The target was small ribosomal subunit protein uS17 from Bifidobacterium adolescentis: MAEERNFRKVRRGYVVSDKMDKTISVELEQRSTHPLYGKVVRSTRTVKVHDEHNEAHIGDLVSIMETRPLSKTKRWRLDSIIERAK

The starting binder was an antibody Fv, made of a heavy and a light variable domain: VH: QVQLQETGGGLVQPGGSMKISCVTSGFTFSSYAMSWVRQSPGKGLEWVAEIQDKYDGYTTYYAPSVKGRFTVSRDDSQNMVYLQMNNLRAEDTGIYYCAQQPNSDYSLNYWGQGTTVTVSS VL: DIVLTQTPLTLPVSPGQRATISCRASQSVTKDGRNLLNWYQQKPGQPPKLLVHADFKLASGVPARFSGSGSGTDFTLTIHPVEPEDFATYYCQQSFAIVLTFGGGTKLEIK

Modelled complex:
Amino acid sequence: MAEERNFRKVRRGYVVSDKMDKTISVELEQRSTHPLYGKVVRSTRTVKVHDEHNEAHIGDLVSIMETRPLSKTKRWRLDSIIERAK
Amino acid sequence: QVQLQETGGGLVQPGGSMKISCVTSGFTFSSYAMSWVRQSPGKGLEWVAEIQDKYDGYTTYYAPSVKGRFTVSRDDSQNMVYLQMNNLRAEDTGIYYCAQQPNSDYSLNYWGQGTTVTVSS
Amino acid sequence: DIVLTQTPLTLPVSPGQRATISCRASQSVTKDGRNLLNWYQQKPGQPPKLLVHADFKLASGVPARFSGSGSGTDFTLTIHPVEPEDFATYYCQQSFAIVLTFGGGTKLEIK
């Protein structure tokens, strides 16, 4: 039986901050089931994302990829820009 | 434009050592894994070694046929990937290609032209 | 290692017709709904060229007459219609395992 590869998680979200060099903040939507009522609950969280070339800007829809920790808070990197802000 | 060029191939005796190199341009080298693949008439295409990008900690993987004898490395400042080949055997003879791998599926996206390694007794 | 068996070894076709190349894996190469099976074209004196990657996506610049299909252990590359520039050797390759492996190749020849 061959040992299988692990692939990095990929997520989509909007850039909500681009004020740091090579770092953007991206808002991700989370969905869960409410433990008491059983309904789908939507919430958001913000993650720090490495943007090596400062390509992404506030309002862009981006694809981000999980990476090994780059710092205490930065565990994602920019994969691609899906849609530029209007 | 994406370019990959292998160098350093040649004739080597069994038991000998050789280091081959691949210089790249036209893409952000530090964001891609890189692989070595060899081709011979007897064995066809054989993946040999891989080094992942800096964001995956430069993790290396080897085919069983070369593990312990070959070492893959990279220098992101020079856009170079290397393959150190030790204790070479006749079955290591072939054309050695370097190839760019995207992290999404580790397909072998762009290939160099190859460098020929001949291990002759 | 995952063994990939390609059939046929040689496939004679006429331009304008359909070519179908099979790749069978010794174990499933589907993970989390993704089909981790790639296809390459190689012409004499050239390196392989990526045609189809995971989930049958065409590589950049590859014409739509190429398509991949299959799942689990059984995969197919289809060329329709075959053009004169398509006569070459085709290889499958899996990215499911850490150790990447290739099929033995299928030579597409003019009939």
């Amino acid at each position: 039986m061959a040992e299988e590869r692990n692939f990095r998680k990929v997520r989509r979200g909007y850039v909500v901050s681009d004020k740091m060099d090579k770092t953007i903040s991206v808002e991700l939507e989370q969905r869960s089931t409410h433990p008491l009522y059983g309904k789908v609950v939507r919430s958001t969280r913000t993650v720090k994302v490495h943007d090596e070339h400062n390509e992404a800007h506030i309002g862009d829809l981006v694809s981000i990829m999980e990476t090994r920790p780059l710092s205490k808070t930065k565990r994602w990197r920019l994969d691609s820009i899906i849609e530029r802000a209007k | 434009q994406v370019q990959l060029q292998e160098t350093g191939g040649g004739l080597v005796q069994p038991g000998g050592s050789m280091k081959i190199s691949c210089v790249t341009s036209g893409f952000t080298f530090s964001s891609y894994a890189m692989s070595w693949v060899r081709q011979s008439p007897g064995k066809g295409l054989e993946w040999v070694a891989e080094i992942q990008d800096k964001y995956d900690g430069y993790t290396t993987y080897y085919a069983p046929s070369v593990k312990g004898r070959f070492t893959v490395s990279r220098d992101d400042s020079q856009n170079m990937v290397y393959l150190q080949m030790n204790n070479l055997r006749a079955e290591d003879t072939g054309i050695y290609y370097c190839a760019q791998q995207p992290n999404s599926d580790y397909s072998l996206n762009y290939w160099g032209q190859g460098t020929t390694v001949t291990v002759s007794s | 290692d995952i063994v990939l068996t390609q059939t046929p070894l040689t496939l004679p076709v006429s331009p304008g017709q359909r070519a179908t190349i099979s790749c069978r894996a010794s174990q499933s190469v589907t993970k989390d709904g993704r089909n981790l099976l790639n296809w390459y074209q190689q012409k004499p004196g050239q390196p392989p060229k990526l045609l189809v990657h995971a989930d049958f996506k065409l590589a950049s610049g590859v014409p739509a007459r190429f398509s991949g299909s299959g799942s689990g252990t059984d995969f197919t590359l289809t060329i329709h219609p075959v053009e004169p520039e398509d006569f070459a050797t085709y290889y499958c390759q899996q990215s499911f395992a850490i150790v990447l492996t290739f099929g033995g190749g299928t030579k597409l020849e003019i009939k």

The site combined the target's N-terminal tail, Met1 to Arg8, with a surface of strands (Val10, His50, Ser63, Met65, Glu66, Arg77, Asp79) and loops (Glu52, His53, Glu55, Thr67, Arg68, Leu70). Antibody residues are marked heavy or light and numbered sequentially along each chain, so the numbers may differ from standard antibody schemes. Every structure and outcome here was predicted by computer, and none was checked at the bench. Each step was compared with the parent sequence, meaning the best design up to that point.

The first step was light F96K, in CDR-L3. The starting antibody could not be placed reliably on the target, so light Phe96 had no known partners. The variant ranked about the same, and the swap was not kept. Light Lys96 formed a salt bridge with the target's Glu4 and a main-chain hydrogen bond with Arg5. A lysine suits an acidic neighbor, but this plausible pairing brought no overall gain.

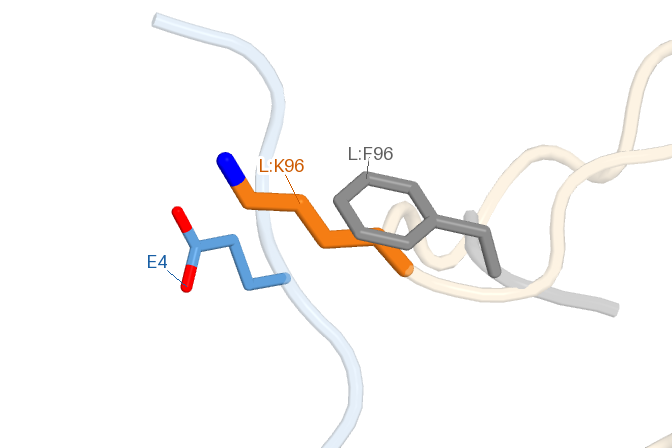
Light F96K is shown beside target Glu4, with the old side chain in gray, the new one in orange and target residues in blue. Only one of the repeated predictions is pictured each time, with dashes for its possible hydrogen bonds; the description keeps to bonds found in a majority of the models.

Heavy D56S + Y106N removed a negative charge from CDR-H2 and an aromatic ring from CDR-H3, neither of which had assignable contacts. The ranking hardly moved, and the parent sequence stayed. The variant's position on the target was also uncertain, so the step revealed little about either residue.

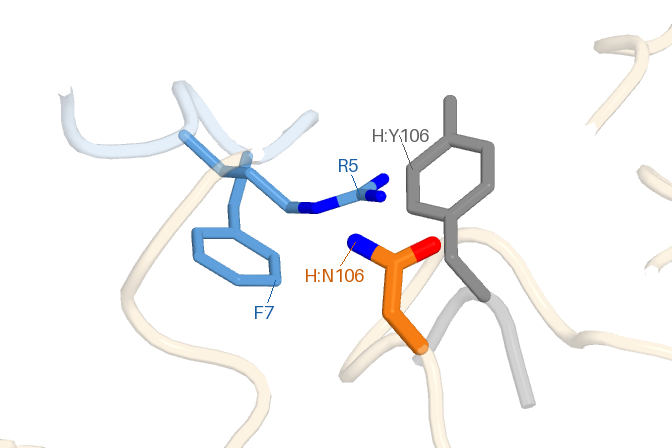
Heavy Y106N is drawn with target Arg5 and Phe7.

Heavy Q52E + light L100N added an acid to CDR-H2 and made a hydrophobic CDR-L3 residue polar. What the old glutamine and leucine touched was unknown. This pair ranked worse and was dropped. With no dependable model of the complex, contacts could not explain the decline.

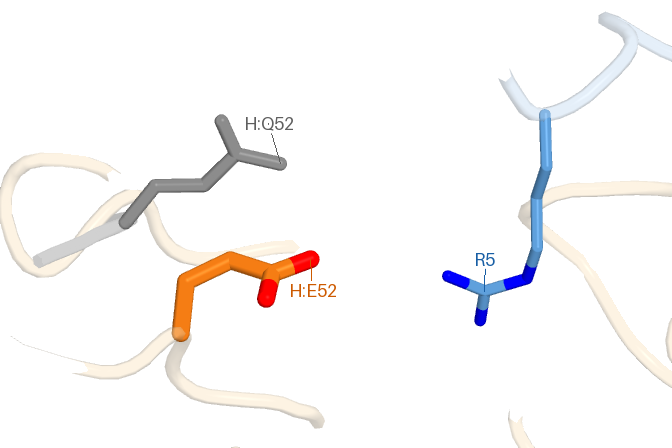
Heavy Q52E appears alongside target Arg5.

Next came light K31A + A97D, in CDR-L1 and CDR-L3, again at residues without established partners. The result ranked below the parent sequence and was discarded. Both swaps made the light chain more negative, but the binding geometry remained unresolved, and neither could be singled out as the cause.

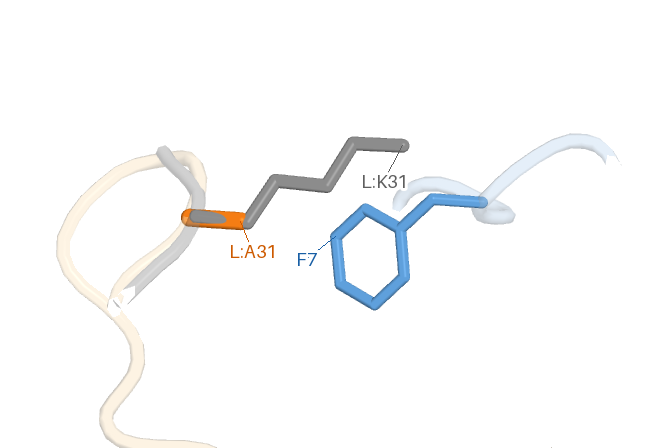
Light K31A is shown near target Phe7, with the old binder laid onto the new pose.

Heavy T28S + D105S put serines in CDR-H1 and CDR-H3, replacing a threonine and an aspartate whose contacts were undetermined. The design ranked level with the parent sequence, which was retained. Trimming these side chains left the antibody's placement as doubtful as before.

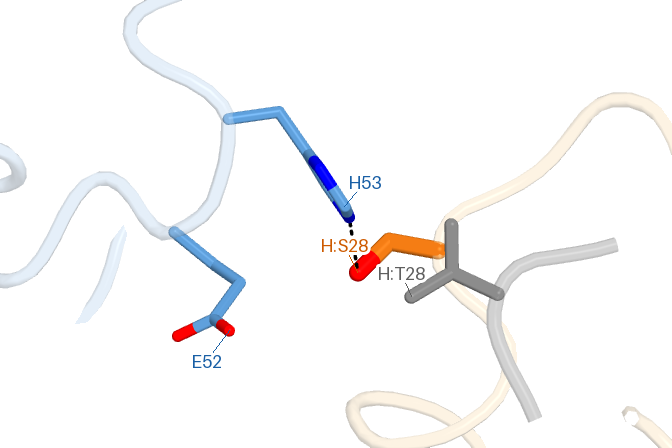
Heavy T28S is drawn with target Glu52 and His53.

Light K31R + L100R exchanged one basic residue for another and put a positive charge in place of a leucine. Neither original residue could yet be matched to a target neighbor. The variant ranked worse and was set aside. It too lacked a trustworthy pose, leaving no structural explanation.

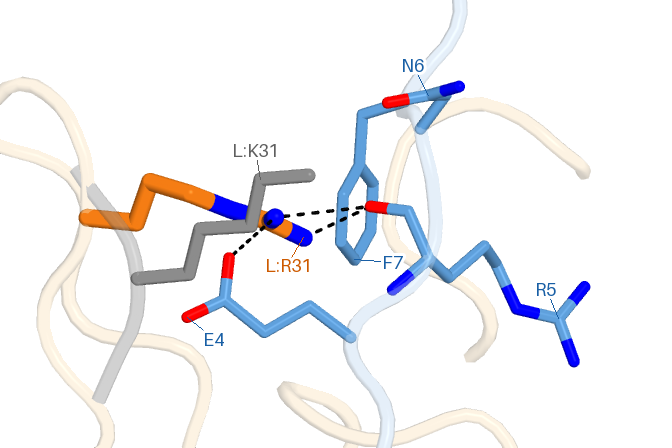
Light K31R is shown with target Glu4, Arg5, Asn6 and Phe7.

Heavy T28Y + S104R put large side chains into CDR-H1 and CDR-H3, in place of small ones with no known contacts. This design ranked better and became the parent sequence. It had a credible pose, in which heavy Tyr28 lay against the target's His53 and Glu55, and heavy Arg104 made a salt bridge with Asp79. The longer side chains probably reached surfaces that threonine and serine could not, although the credit could not be divided between them.

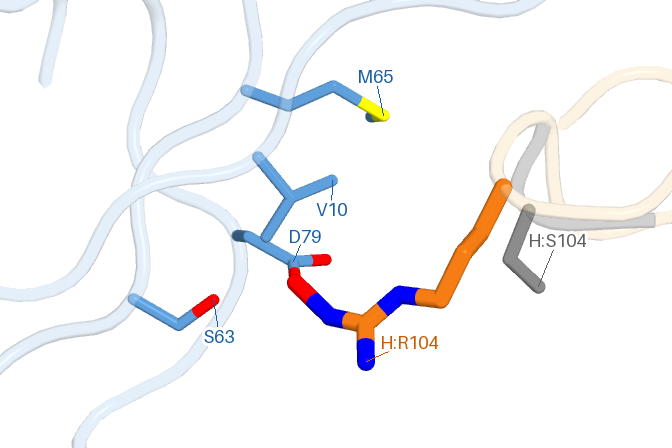
Heavy S104R is pictured with target Val10, Ser63, Met65 and Asp79.

In heavy D53S + light L36I, the outgoing CDR-H2 aspartate had formed a salt bridge with the target's Arg77, and the CDR-L1 leucine had rested against Phe7. The pair ranked better, and both swaps were carried forward. Heavy Ser53 only grazed Arg77, while light Ile36 kept the contact with Phe7 and light Lys31 now leaned on that ring too. A snugger fit around Phe7 may have helped, though neither swap was tried alone. Giving up a salt bridge was evidently compatible with an overall gain.

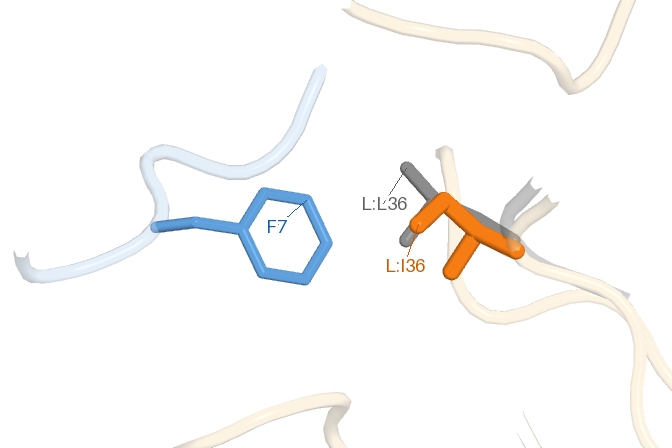
Light L36I is drawn next to target Phe7.

Heavy D56Q + R104H altered two charged residues. Heavy Asp56 had paired with the target's Arg8, while heavy Arg104 had touched Val10, hydrogen-bonded to Ser63 and paired with Asp79. The change ranked worse, so the parent sequence stood. Heavy Gln56 merely brushed Arg77, and heavy His104 made only glancing contact with Phe7, Val10 and Met65. Losing the charge pairs was the likely cost, since glutamine is neutral and histidine is shorter than arginine and mostly uncharged. Which loss mattered more was unclear.

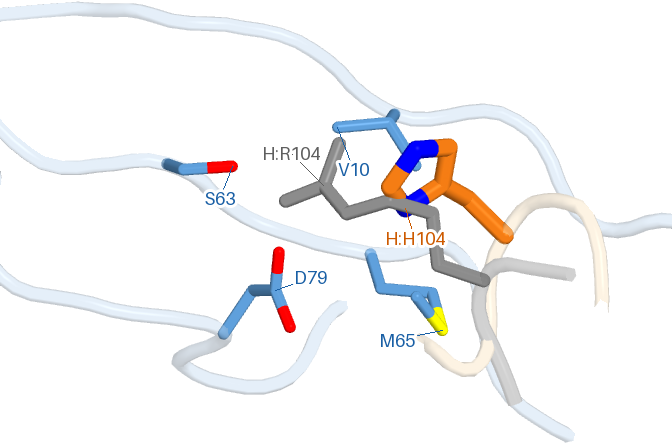
Heavy R104H is shown with target Val10, Ser63, Met65 and Asp79.

Heavy K54W replaced a CDR-H2 lysine that had a salt bridge with the target's Glu52 and a backbone hydrogen bond with Arg68. The tryptophan version ranked better and took over as the parent sequence. Heavy Trp54 kept the bond to Arg68 and settled against His50 and Leu70, while heavy Tyr55 lost a backbone hydrogen bond with Thr67. As the only swap, the tryptophan could be credited with the gain. Covering a histidine ring and a leucine with its broad indole was probably worth more than the flexible lysine's charge pair.

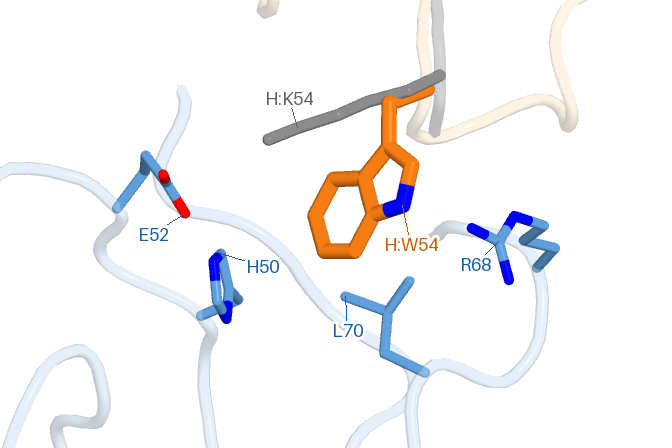
Heavy K54W is drawn among target His50, Glu52, Arg68 and Leu70.

Light K31H changed a lysine that had formed a salt bridge with the target's Glu4, hydrogen-bonded to the backbone of Arg5 and lain along Phe7. The ranking was essentially unchanged, and the lysine stayed. Light His31 hydrogen-bonded to Glu4 and touched both Glu4 and Phe7, and light Gln27 picked up contact with Ala2. A polar ring could apparently serve the same acidic and aromatic neighbors, so a full positive charge seemed dispensable here.

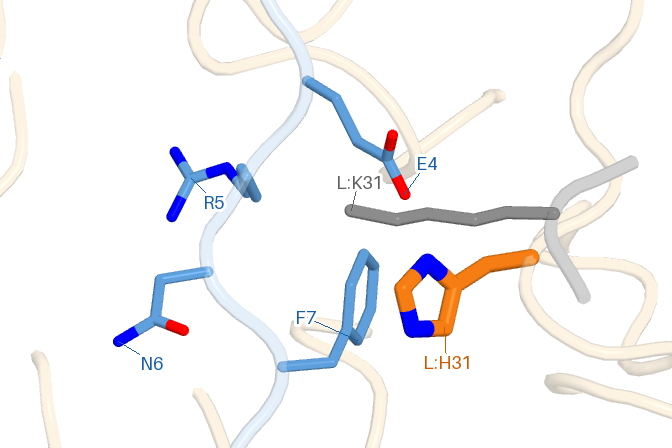
Light K31H appears with target Glu4, Arg5, Asn6 and Phe7.

Light I98L rearranged the branching of a CDR-L3 side chain. Light Ile98 had nestled against the target's Glu3 and Arg5 and made backbone hydrogen bonds with both. The two designs ranked alike, and the parent sequence was kept. Light Leu98 preserved the hydrogen bonds but lost the close packing, suggesting that the main chain did much of the work at this position.

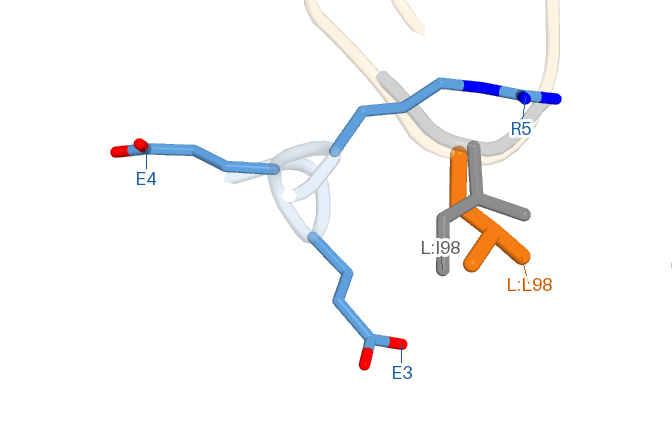
Light I98L is shown beside target Glu3, Glu4 and Arg5.

The next step was heavy Y55K + light L100F. Heavy Tyr55, in CDR-H2, had sat against the target's His50, Thr67, Leu70 and Arg77, sharing a main-chain hydrogen bond with Arg68, and light Leu100 had touched Arg5. This variant ranked far worse and was rejected. Heavy Lys55 retained only the contact with Arg77, bringing like charges together, whereas light Phe100 still met Arg5. Heavy Asp56 gained a salt bridge with Arg77 and heavy Tyr61 reached Arg5, but heavy Ser31 lost its bond to Arg77 and light Lys31 let go of Arg5 and Phe7. Loss of the ring, compounded by repulsion, was a likely cause, though the light-chain swap may have contributed.

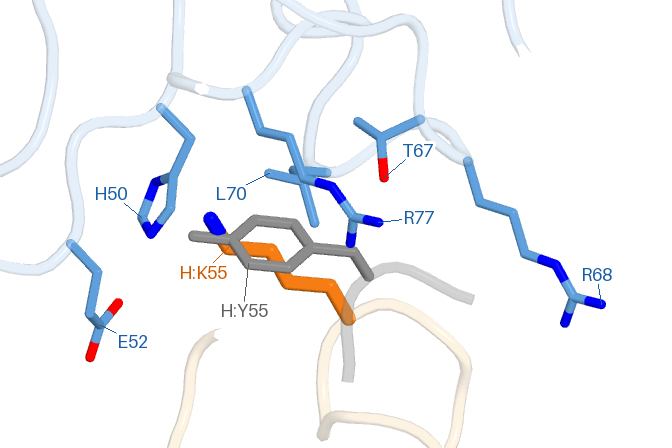
Heavy Y55K is pictured with target His50, Glu52, Thr67, Arg68, Leu70 and Arg77.

Heavy Y55F removed just the hydroxyl from the same tyrosine, with its contacts to His50, Thr67, Arg68, Leu70 and Arg77. It ranked on a par with the parent sequence and was not adopted. Heavy Phe55 reproduced all of those contacts, and heavy Trp54 additionally pressed against Arg68. The hydroxyl therefore appeared to add little.

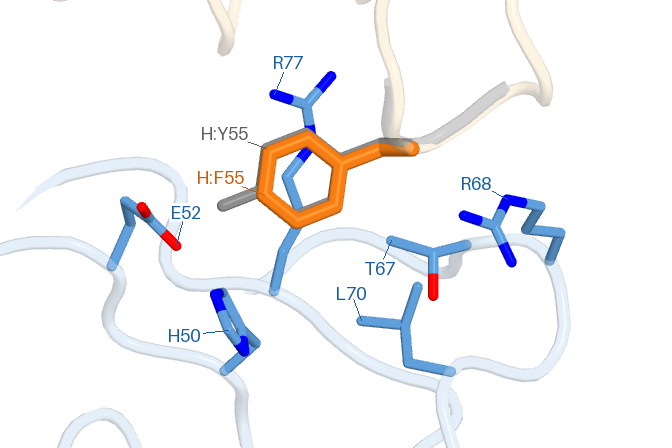
Heavy Y55F is drawn with target His50, Glu52, Thr67, Arg68, Leu70 and Arg77.

Heavy Y55D put a short acid in place of that ring, which had spanned the patch from His50 and Leu70 to Thr67 and Arg77. The design ranked far worse, and the tyrosine remained. Heavy Asp55 formed salt bridges with the target's Arg8 and Arg77 and hydrogen bonds with Thr67 and Arg68, yet it no longer reached His50 or Leu70. Light Ile98 also lost its packing against Arg5. Taken with the lysine and phenylalanine variants, this suggested that the patch needed an aromatic surface, for which even complementary charge was a poor substitute.

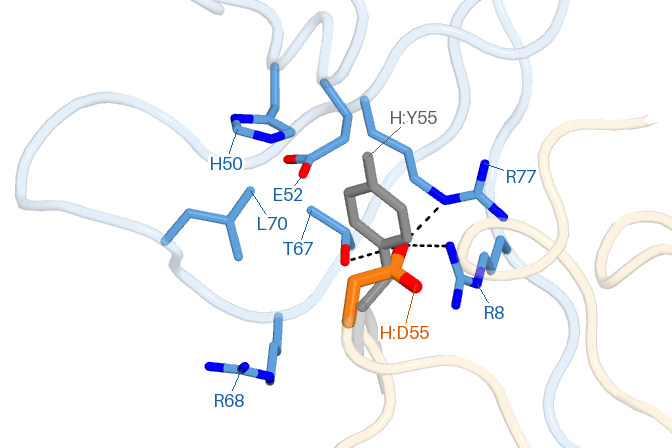
Heavy Y55D is shown with target Arg8, His50, Glu52, Thr67, Arg68, Leu70 and Arg77.

Light I98V shortened the isoleucine that had lain against, and made backbone hydrogen bonds with, the target's Glu3 and Arg5. No real difference in rank emerged, so the isoleucine was retained. Light Val98 kept the hydrogen bonds and the packing against Glu3, losing only that against Arg5. As with leucine, the exact aliphatic shape seemed to matter little while the backbone bonds held.

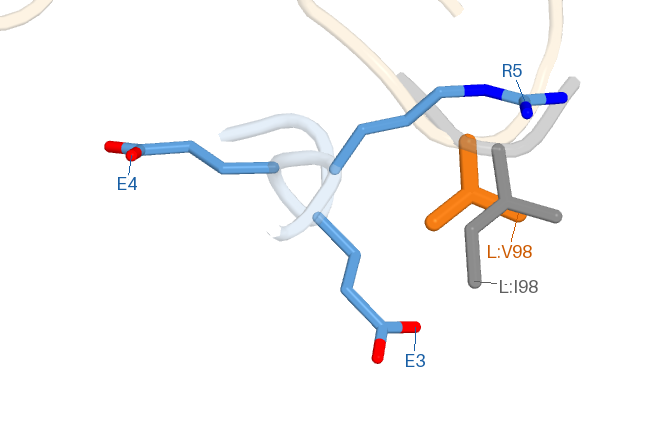
Light I98V is drawn beside target Glu3, Glu4 and Arg5.

Heavy D56E added a methylene group to the aspartate that had paired with the target's Arg8. The longer acid ranked better and was carried forward. Heavy Glu56 kept the salt bridge, and heavy Asn103, in CDR-H3, gained a hydrogen bond to Arg77. The extra reach may have let the charge pair form while the neighboring loops settled more comfortably.

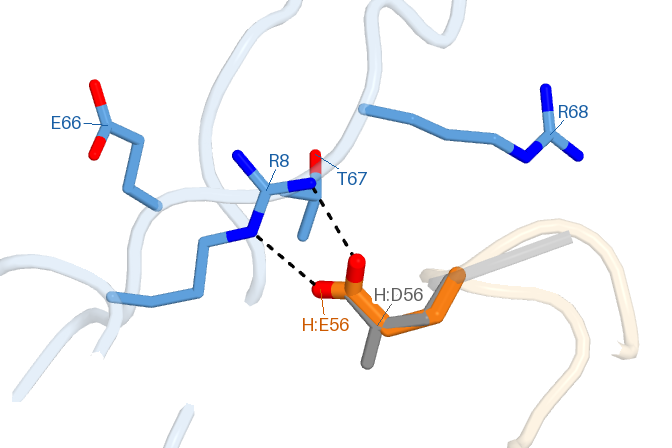
Heavy D56E appears with target Arg8, Glu66, Thr67 and Arg68.

That design was the best overall. It carried heavy T28Y + D53S + K54W + D56E + S104R and light L36I, ranked far better than the start, and had a confidently predicted interface.

Its sequence was: VH: QVQLQETGGGLVQPGGSMKISCVTSGFYFSSYAMSWVRQSPGKGLEWVAEIQSWYEGYTTYYAPSVKGRFTVSRDDSQNMVYLQMNNLRAEDTGIYYCAQQPNRDYSLNYWGQGTTVTVSS VL: DIVLTQTPLTLPVSPGQRATISCRASQSVTKDGRNILNWYQQKPGQPPKLLVHADFKLASGVPARFSGSGSGTDFTLTIHPVEPEDFATYYCQQSFAIVLTFGGGTKLEIK

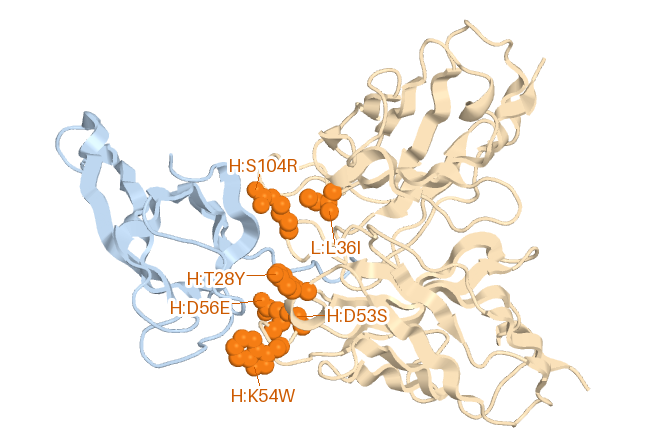
The whole final complex is shown with the target in pale blue, the binder in pale orange and the side chains that differ from the start as orange spheres.

For this target, the predictions favored aromatic side chains at heavy 54 and 55, covering the target's His50 and Leu70 and making backbone hydrogen bonds with Arg68. Tryptophan suited position 54, and either tyrosine or phenylalanine suited 55. Around that center they favored an acid facing Arg8, preferably glutamate at heavy 56, and an arginine at heavy 104 reaching Met65 and Asp79. The arginine arrived together with heavy Tyr28, against His53 and Glu55, so their separate worth remained unknown. Arg77 was met by hydrogen bonds from heavy Ser31 and Asn103 and did not appear to need an acid at heavy 53.

The target's N-terminal tail was held in the model by backbone hydrogen bonds from light Phe96, Ala97 and Ile98, a salt bridge from heavy Glu50 to Arg5, and packing against Phe7 by heavy Tyr106 and light Lys31 and Ile36. Lysine or histidine served at light 31, and isoleucine, leucine or valine at light 98. Swaps at light Leu100, beside Arg5, appeared only in pairs that ranked worse, which advised caution without establishing blame. Above all, the predictions argued against putting a charged residue in place of the ring at heavy 55, and against giving up the charge pairs at heavy 56 and 104 together.